# Designing a nanobody against a bacterial cytotoxin

The target is a bacterial cytotoxin, or possibly one domain of it: MKIVRTDAFKKDFEKLPKTIQEKFEKKIILFISNIKHPSLRVKKMKGHKNRWEASIDMFYRFTFEIHQDFYLFRRIGPHDDVLKRL

The starting nanobody, numbered sequentially along its chain: QVQLQESGGGLVQAGGSLRLSCAASAALSDFSVIGWYRQAPGKERAAAAAATYDGSTYAADSVKGRFTISRDNAKNTVYLQMNSLKPEDTAVYYCAAEDRENDDLEYWGQGTQVTVSS

Computed backbone of the complex, before any changes:
């Protein structure tokens, strides 16, 4: 499965603290190998057809879509910011 | 077992200030992130503010500019300074932290009530 990042995701990522950027890079390795890993806390977002969220840590998250051949990463940032911007 | 103990909650008039404390039984360097969740009556628990291991901080949009998180490493304590309090800030405030070496380990305090009267 490939990962595709939206322009919004790329801009969100650049605004993150460096330590959160580094955590995300480690989490992406885990995401590719085992999306069901408990620390990712992957869950489907209510009221949306193809919107999922996963955790970087207890306070930072990212959202994505699941497609046949790829994941589309949409937003990344603090919990409240991510949930508002889908 | 790491323990988190909140204090500093209470009743305050709108426009007032409170400072919450979260005393940890372990060094703050043992946590990758530590901060505050809150749960208002009839609402889901939501993140309010946090500090990362490297000292970066986050505050939710609803409290940005009014709430400031800080830490005292010598006392293993995290503070939430809450200014310009509003009735909608009324909630139980929980200290929460994630273990630095095992991100499956979450620690939660028992919560402290903050009530803001109009």
């Amino acid at each position: 499965m490939k990962i595709v990042r939206t322009d919004a995701f790329k801009k969100d990522f650049e605004k993150l603290p460096k330590t959160i950027q580094e955590k995300f890079e480690k989490k992406i390795i885990l995401f590719i190998s085992n999306i069901k890993h408990p620390s990712l806390r992957v869950k489907k977002m209510k009221g949306h057809k193809n919107r999922w969220e996963a955790s970087i840590d207890m306070f930072y998250r990212f959202t994505f879509e699941i497609h046949q051949d790829f994941y589309l990463f949409r937003r990344i940032g603090p919990h409240d910011d991510v949930l508002k911007r889908l | 077992q790491v323990q988190l103990q909140e204090s500093g909650g209470g009743l305050v008039q709108a426009g007032g200030s409170l400072r919450l404390s979260c005393a940890a039984s372990a060094a703050l360097s043992d946590f990758s992130v530590i901060g505050w969740y809150r749960q208002a009556p009839g609402k889901e628990r939501a993140a309010a503010a946090a500090a990362t291991y490297d000292g970066s901080t986050y505050a939710a949009d609803s409290v940005k500019g009014r709430f400031t998180i800080s830490r005292d490493n010598a006392k293993n304590t995290v503070y939430l300074q809450m200014n310009s309090l509003k009735p909608e800030d009324t909630a139980v405030y929980y200290c929460a932290a994630e273990d630095r070496e095992n991100d499956d380990l979450e620690y939660w305090g028992q919560g402290t009530q903050v009530t803001v009267s109009s």

All structures and binding effects here are model predictions, and experiments might show something different.

## G35→M + Y58→S

Problem: Does the G35→M + Y58→S variant improve predicted binding over the starting design?

Solution: No, it is a regression. The binder gains a long side chain in CDR1 and loses an aromatic ring in CDR2. Neither design settles into a reliable pose, so contacts cannot explain the result, and neither substitution can be blamed alone. The starting design remains the current lead.

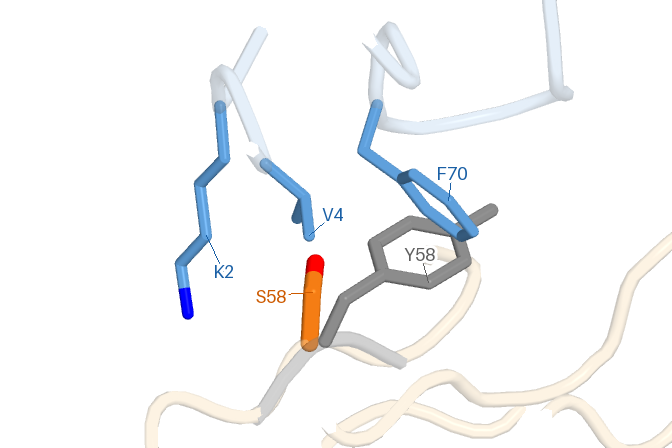
Y58→S with target K2, V4 and F70, the old binder laid onto the new pose; the old side chain is gray, the new one orange and target residues blue. Only one of the repeated predictions is pictured each time, with dashes for its possible hydrogen bonds; the text counts only contacts that most of the models share.

## I34→W

Problem: How would binding shift if the binder took on I34→W?

Solution: It would probably not shift. With or without the larger CDR1 side chain, the model cannot place the binder with confidence. The substitution is not kept.

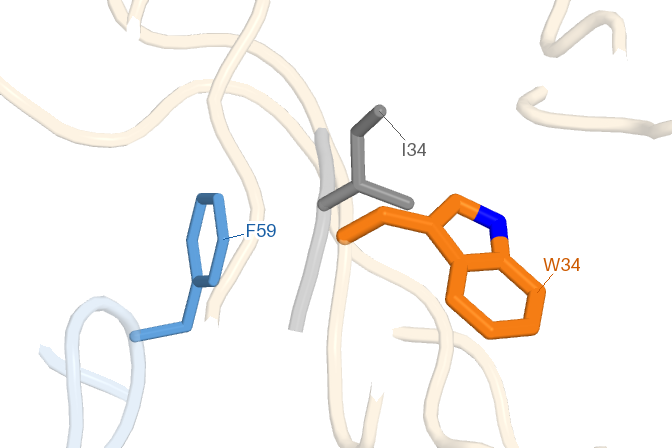
I34→W with target F59.

## G35→L

Problem: Is the binder predicted to be worse than the current lead after G35→L?

Solution: Yes, it is worse. The pose is still uncertain, but this time the CDR1 glycine is changed alone, which suggests that a bulky side chain is unwelcome there. Glycine stays.

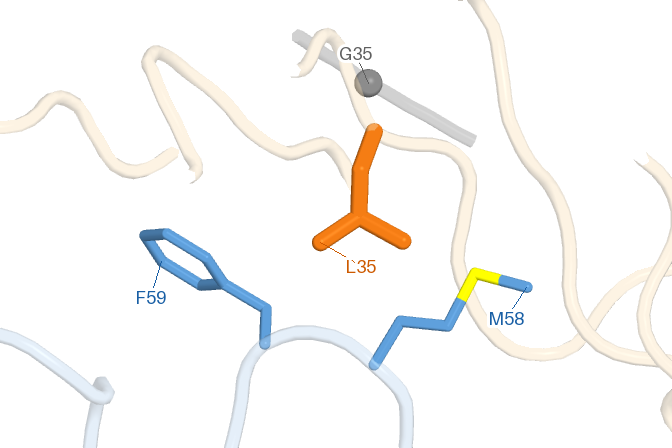
G35→L with target M58 and F59.

## S56→T

Problem: How does the S56→T variant fare against the current lead?

Solution: It fares worse in the prediction and is dropped. Threonine keeps the hydroxyl of this CDR2 serine and adds a methyl group. Without a dependable pose, the reason for the decline is unclear.

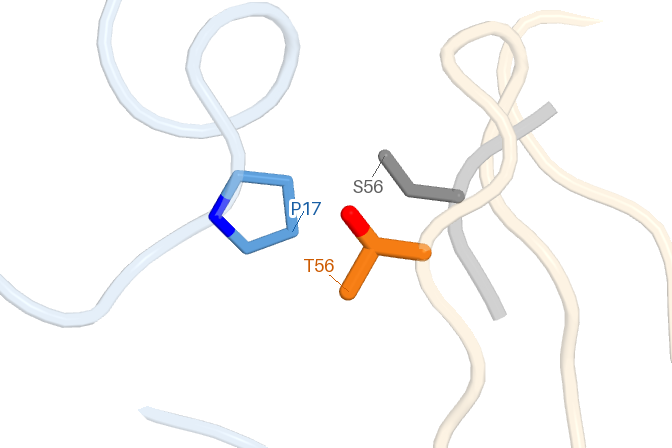
S56→T with target P17.

## G35→D

Problem: Does G35→D represent an improvement in modelled binding?

Solution: No, it is a step back and is discarded. There are again no trustworthy contacts to read. Both a charged and a hydrophobic replacement do worse at binder position 35, hinting that the trouble lies in having a side chain at all.

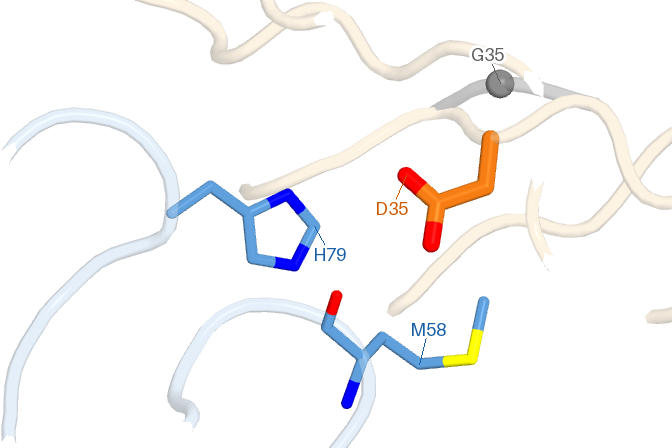
G35→D with target M58 and H79, the old binder laid onto the new pose.

## T52→W + E106→Q

Problem: What would happen to binding with T52→W + E106→Q?

Solution: It would probably strengthen, and the binder now adopts a confident pose. In CDR2, W52 lies against target T19, I20, D57, F59 and Y60 and hydrogen-bonds to D57. Tryptophan suits such a patch, offering a broad ring for the hydrophobic residues and an NH for the aspartate.

In CDR3, Q106 rests against target R41 and M58. The substitutions arrive together, so the credit cannot be divided. This variant becomes the current lead.

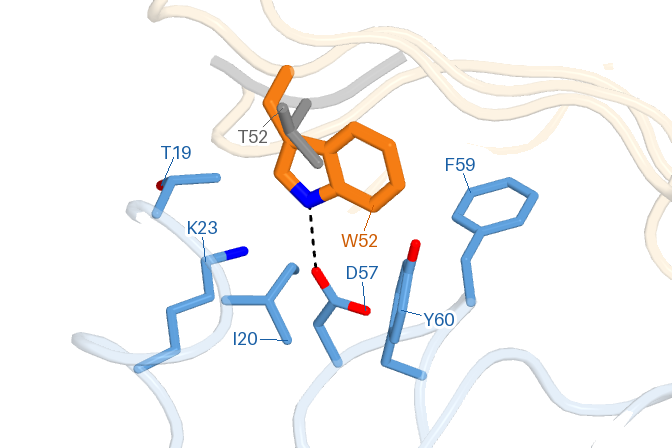
T52→W with target T19, I20, K23, D57, F59 and Y60.

## A50→S

Problem: Does A50→S leave the binder worse off than the current lead?

Solution: Yes, it is predicted to bind worse. The binder's A50, in CDR2, packs against target F59, and with serine the pose becomes uncertain again. A hydroxyl is probably a poor neighbor for that nonpolar ring. Alanine stays.

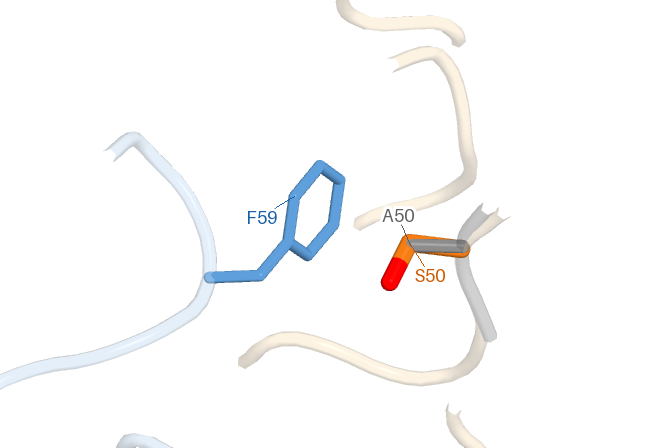
A50→S with target F59.

## S32→W

Problem: How does S32→W compare with the current lead?

Solution: It fares better in the model. The CDR1 serine hydrogen-bonds to target K23, whereas tryptophan packs against T19, K23 and D57 and hydrogen-bonds to D57.

Other contacts appear too: binder D54 hydrogen-bonds to target T19, and binder E98 and D103 form salt bridges with target K23. The ring may both cover more surface and help present the lysine to acidic partners. The variant takes over as the current lead.

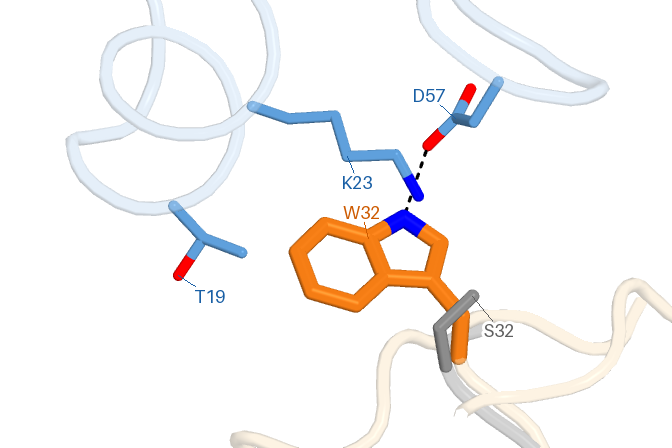
S32→W with target T19, K23 and D57.

## S56→L

Problem: Is S56→L an improvement in predicted binding?

Solution: Yes, an improvement. Serine at this CDR2 position makes no lasting contact, while leucine nestles against target P17, T19 and I20. It likely has the length and nonpolar character to reach this patch. The shorter threonine did not help, although it was tried before the binder had a settled pose. L56 joins the current lead.

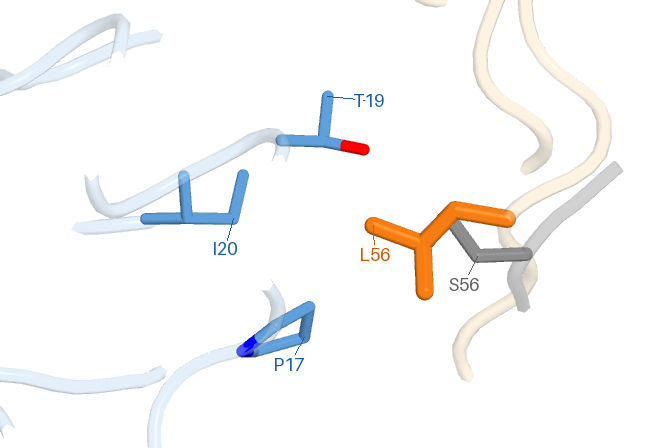
S56→L with target P17, T19 and I20.

## D103→W

Problem: How would binding respond to D103→W?

Solution: It would probably stay about the same. The CDR3 aspartate forms salt bridges with target K23 and K27, and tryptophan trades these for packing against K23, K26 and K27. Meanwhile, binder W52 gains packing on target D57, and binder D104 loses its packing on target S39.

Lysine has a charged tip on a hydrocarbon stem, so the two ways of engaging it may be worth about the same here. The current lead keeps D103.

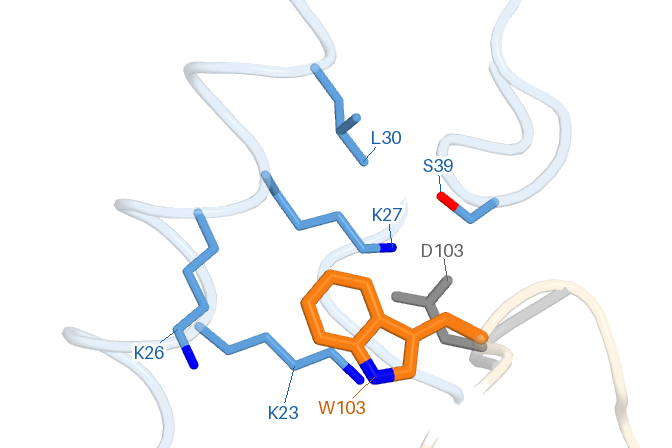
D103→W with target K23, K26, K27, L30 and S39.

## Y53→F

Problem: Is the binder any worse after Y53→F?

Solution: No, it is expected to bind about the same. Either CDR2 ring only grazes target T19, so the tyrosine hydroxyl appears to add little. The current lead is unchanged.

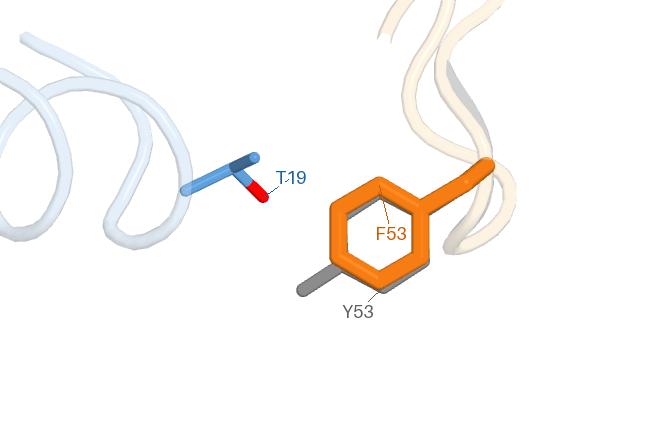
Y53→F with target T19.

## W52→D

Problem: How does the W52→D variant measure up to the current lead?

Solution: It fares far worse in the prediction. The binder's W52 packs against target I20, F59 and Y60 and hydrogen-bonds to D57, while aspartate merely brushes T19 and K23. Binder W32 also loses its packing on target T19 and D57 and its hydrogen bond to D57.

New contacts, from binder V33 to target D57 and binder Y58 to target F59, do not compensate. A small acid cannot cover this hydrophobic patch and may be repelled by target D57. W52 looks like an anchor, and it stays.

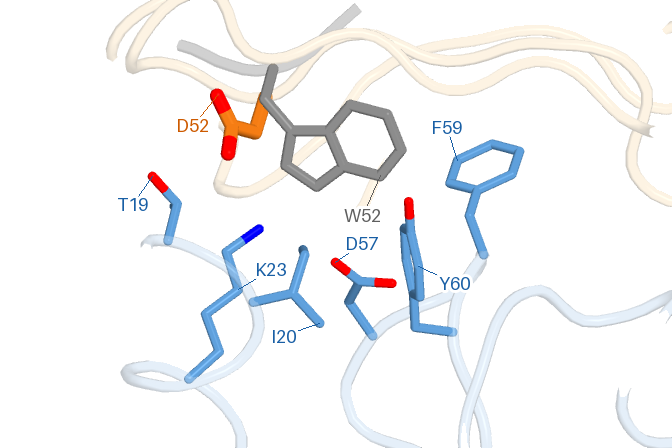
W52→D with target T19, I20, K23, D57, F59 and Y60.

## G35→A

Problem: Does the G35→A variant improve modelled binding?

Solution: No, it is a large regression. The CDR1 glycine lightly touches target F59, and alanine makes no consistent contact. Around it, binder V33 and Y37 switch their packing from target F59 to M58, binder Y58 picks up F59, and binder A96 loses M58.

Glycine seems to leave a hollow for target F59 that even a methyl group spoils. That would also fit the earlier declines with leucine, aspartate and the methionine-containing pair. G35 is retained.

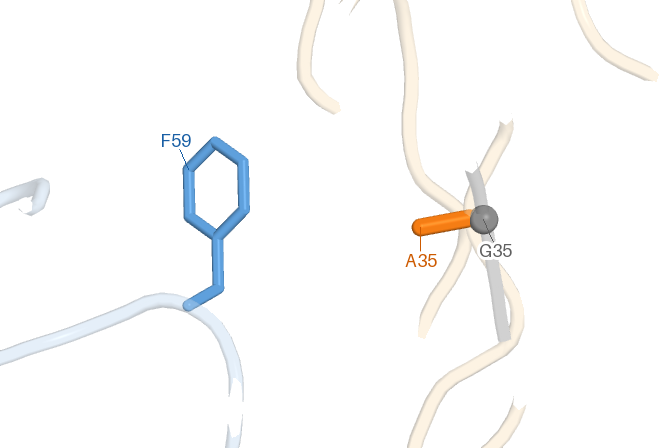
G35→A with target F59.

## A50→T + D104→I

Problem: Which way would binding move with A50→T + D104→I?

Solution: It would likely weaken. Binder T50 makes only glancing contact with target F59, where alanine packs well. In CDR3, I104 packs against target H37, P38 and S39 and keeps its backbone hydrogen bond to R41, but loses the aspartate's hydrogen bond to the S39 backbone.

As with G35→A, binder V33 and Y37 move from target F59 to M58, and binder Y58 meets F59. Binder D61 also escapes a like-charge approach to target D81. A disturbed F59 pocket would agree with the A50→S result, but either substitution could be responsible. Neither is kept.

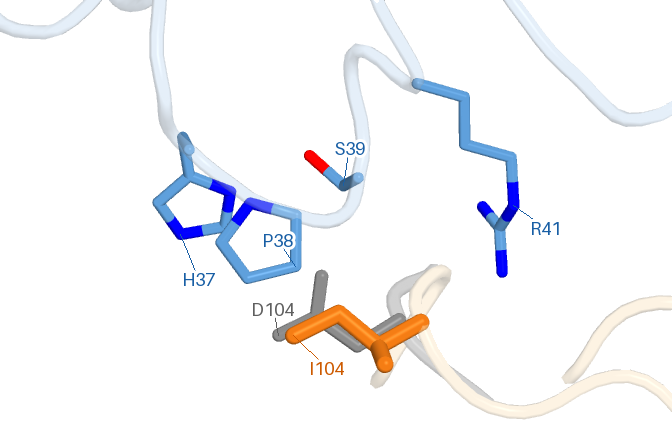
D104→I with target H37, P38, S39 and R41.

## L105→I

Problem: Does the binder do worse than the current lead with L105→I?

Solution: No, predicted binding is about the same. Both isomers make only faint contact with target R41, so the branching of this CDR3 side chain probably matters little. Leucine remains.

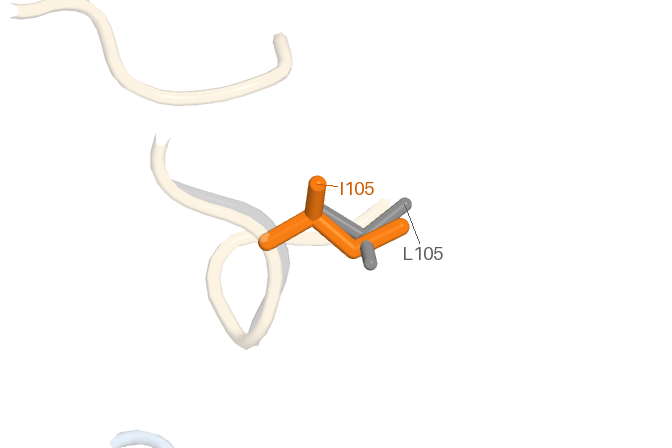
L105→I, with no target residue close enough to draw.

## Y107→E

Problem: How does Y107→E fare beside the current lead?

Solution: It fares about equally in the model and is not adopted. Tyrosine and glutamate both just skim target M58. Tolerating a swap from ring to charge suggests that this CDR3 position lies at the fringe of the interface.

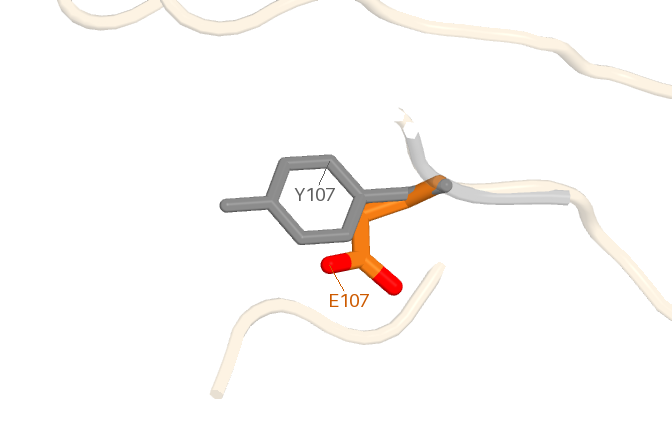
Y107→E, with no target residue close enough to draw.

## Y58→L

Problem: Does Y58→L bring an improvement in computed binding?

Solution: No, it is neither better nor worse. In CDR2, leucine packs against target P78 just as tyrosine does, so this contact seems not to require an aromatic ring. The current lead keeps tyrosine.

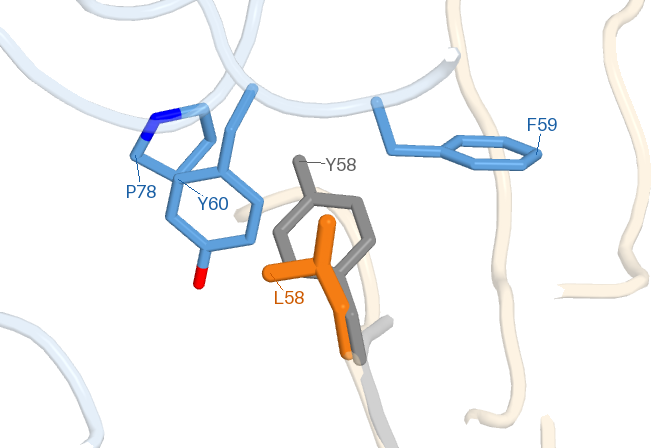
Y58→L with target F59, Y60 and P78.

## Y107→F

Problem: How would binding change if the binder carried Y107→F?

Solution: It would probably not change. Phenylalanine, like tyrosine and glutamate, scarcely reaches target M58, again pointing to a peripheral position. The substitution is left out.

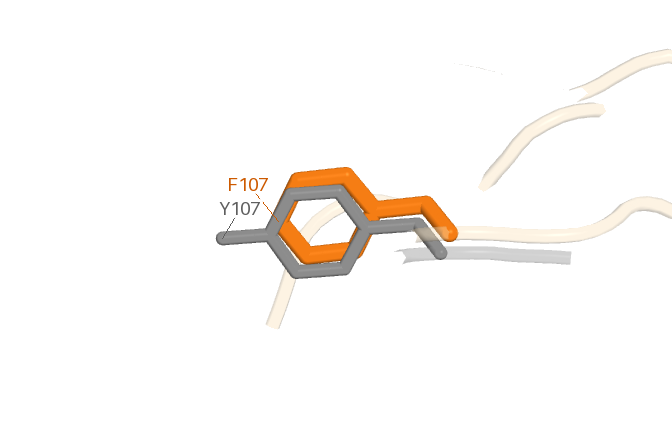
Y107→F, with no target residue close enough to draw.

## The final design and what the target wants

The best design carries S32→W + T52→W + S56→L + E106→Q. It has a confident modelled interface and is predicted to bind far better than the starting nanobody.

Its sequence is: QVQLQESGGGLVQAGGSLRLSCAASAALSDFWVIGWYRQAPGKERAAAAAAWYDGLTYAADSVKGRFTISRDNAKNTVYLQMNSLKPEDTAVYYCAAEDRENDDLQYWGQGTQVTVSS

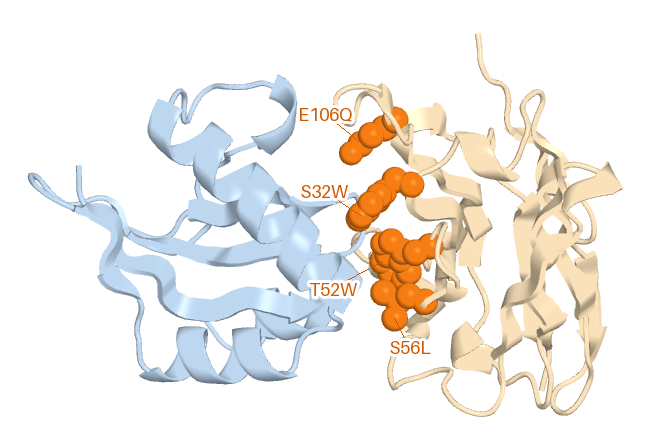
The final complex, with the target pale blue, the binder pale orange and side chains that differ from the start as orange spheres.

The predictions favor a snug seat for target F59, lined by binder V33, Y37, A47, A50 and W52, with glycine at position 35 apparently making room. Next door, target M58 is packed by binder A96, E98, Q106 and W108, and its backbone hydrogen-bonds to binder Y37 and E98.

They also favor tryptophans at binder positions 32 and 52, which pair broad packing with hydrogen bonds to target D57, and a leucine at 56 that reaches target P17, T19 and I20. Around these, binder D54 hydrogen-bonds to target T19 and binder D104 to target S39 and R41. Binder E98 and D103 meet the target's lysines with salt bridges, although tryptophan does about as well at 103. Binder positions 53, 58, 105 and 107 accept the alternatives tried in the settled pose, without gain.

The predictions argue against adding a side chain at binder position 35, placing a hydroxyl at 50, or trading the ring at 52 for a small acid.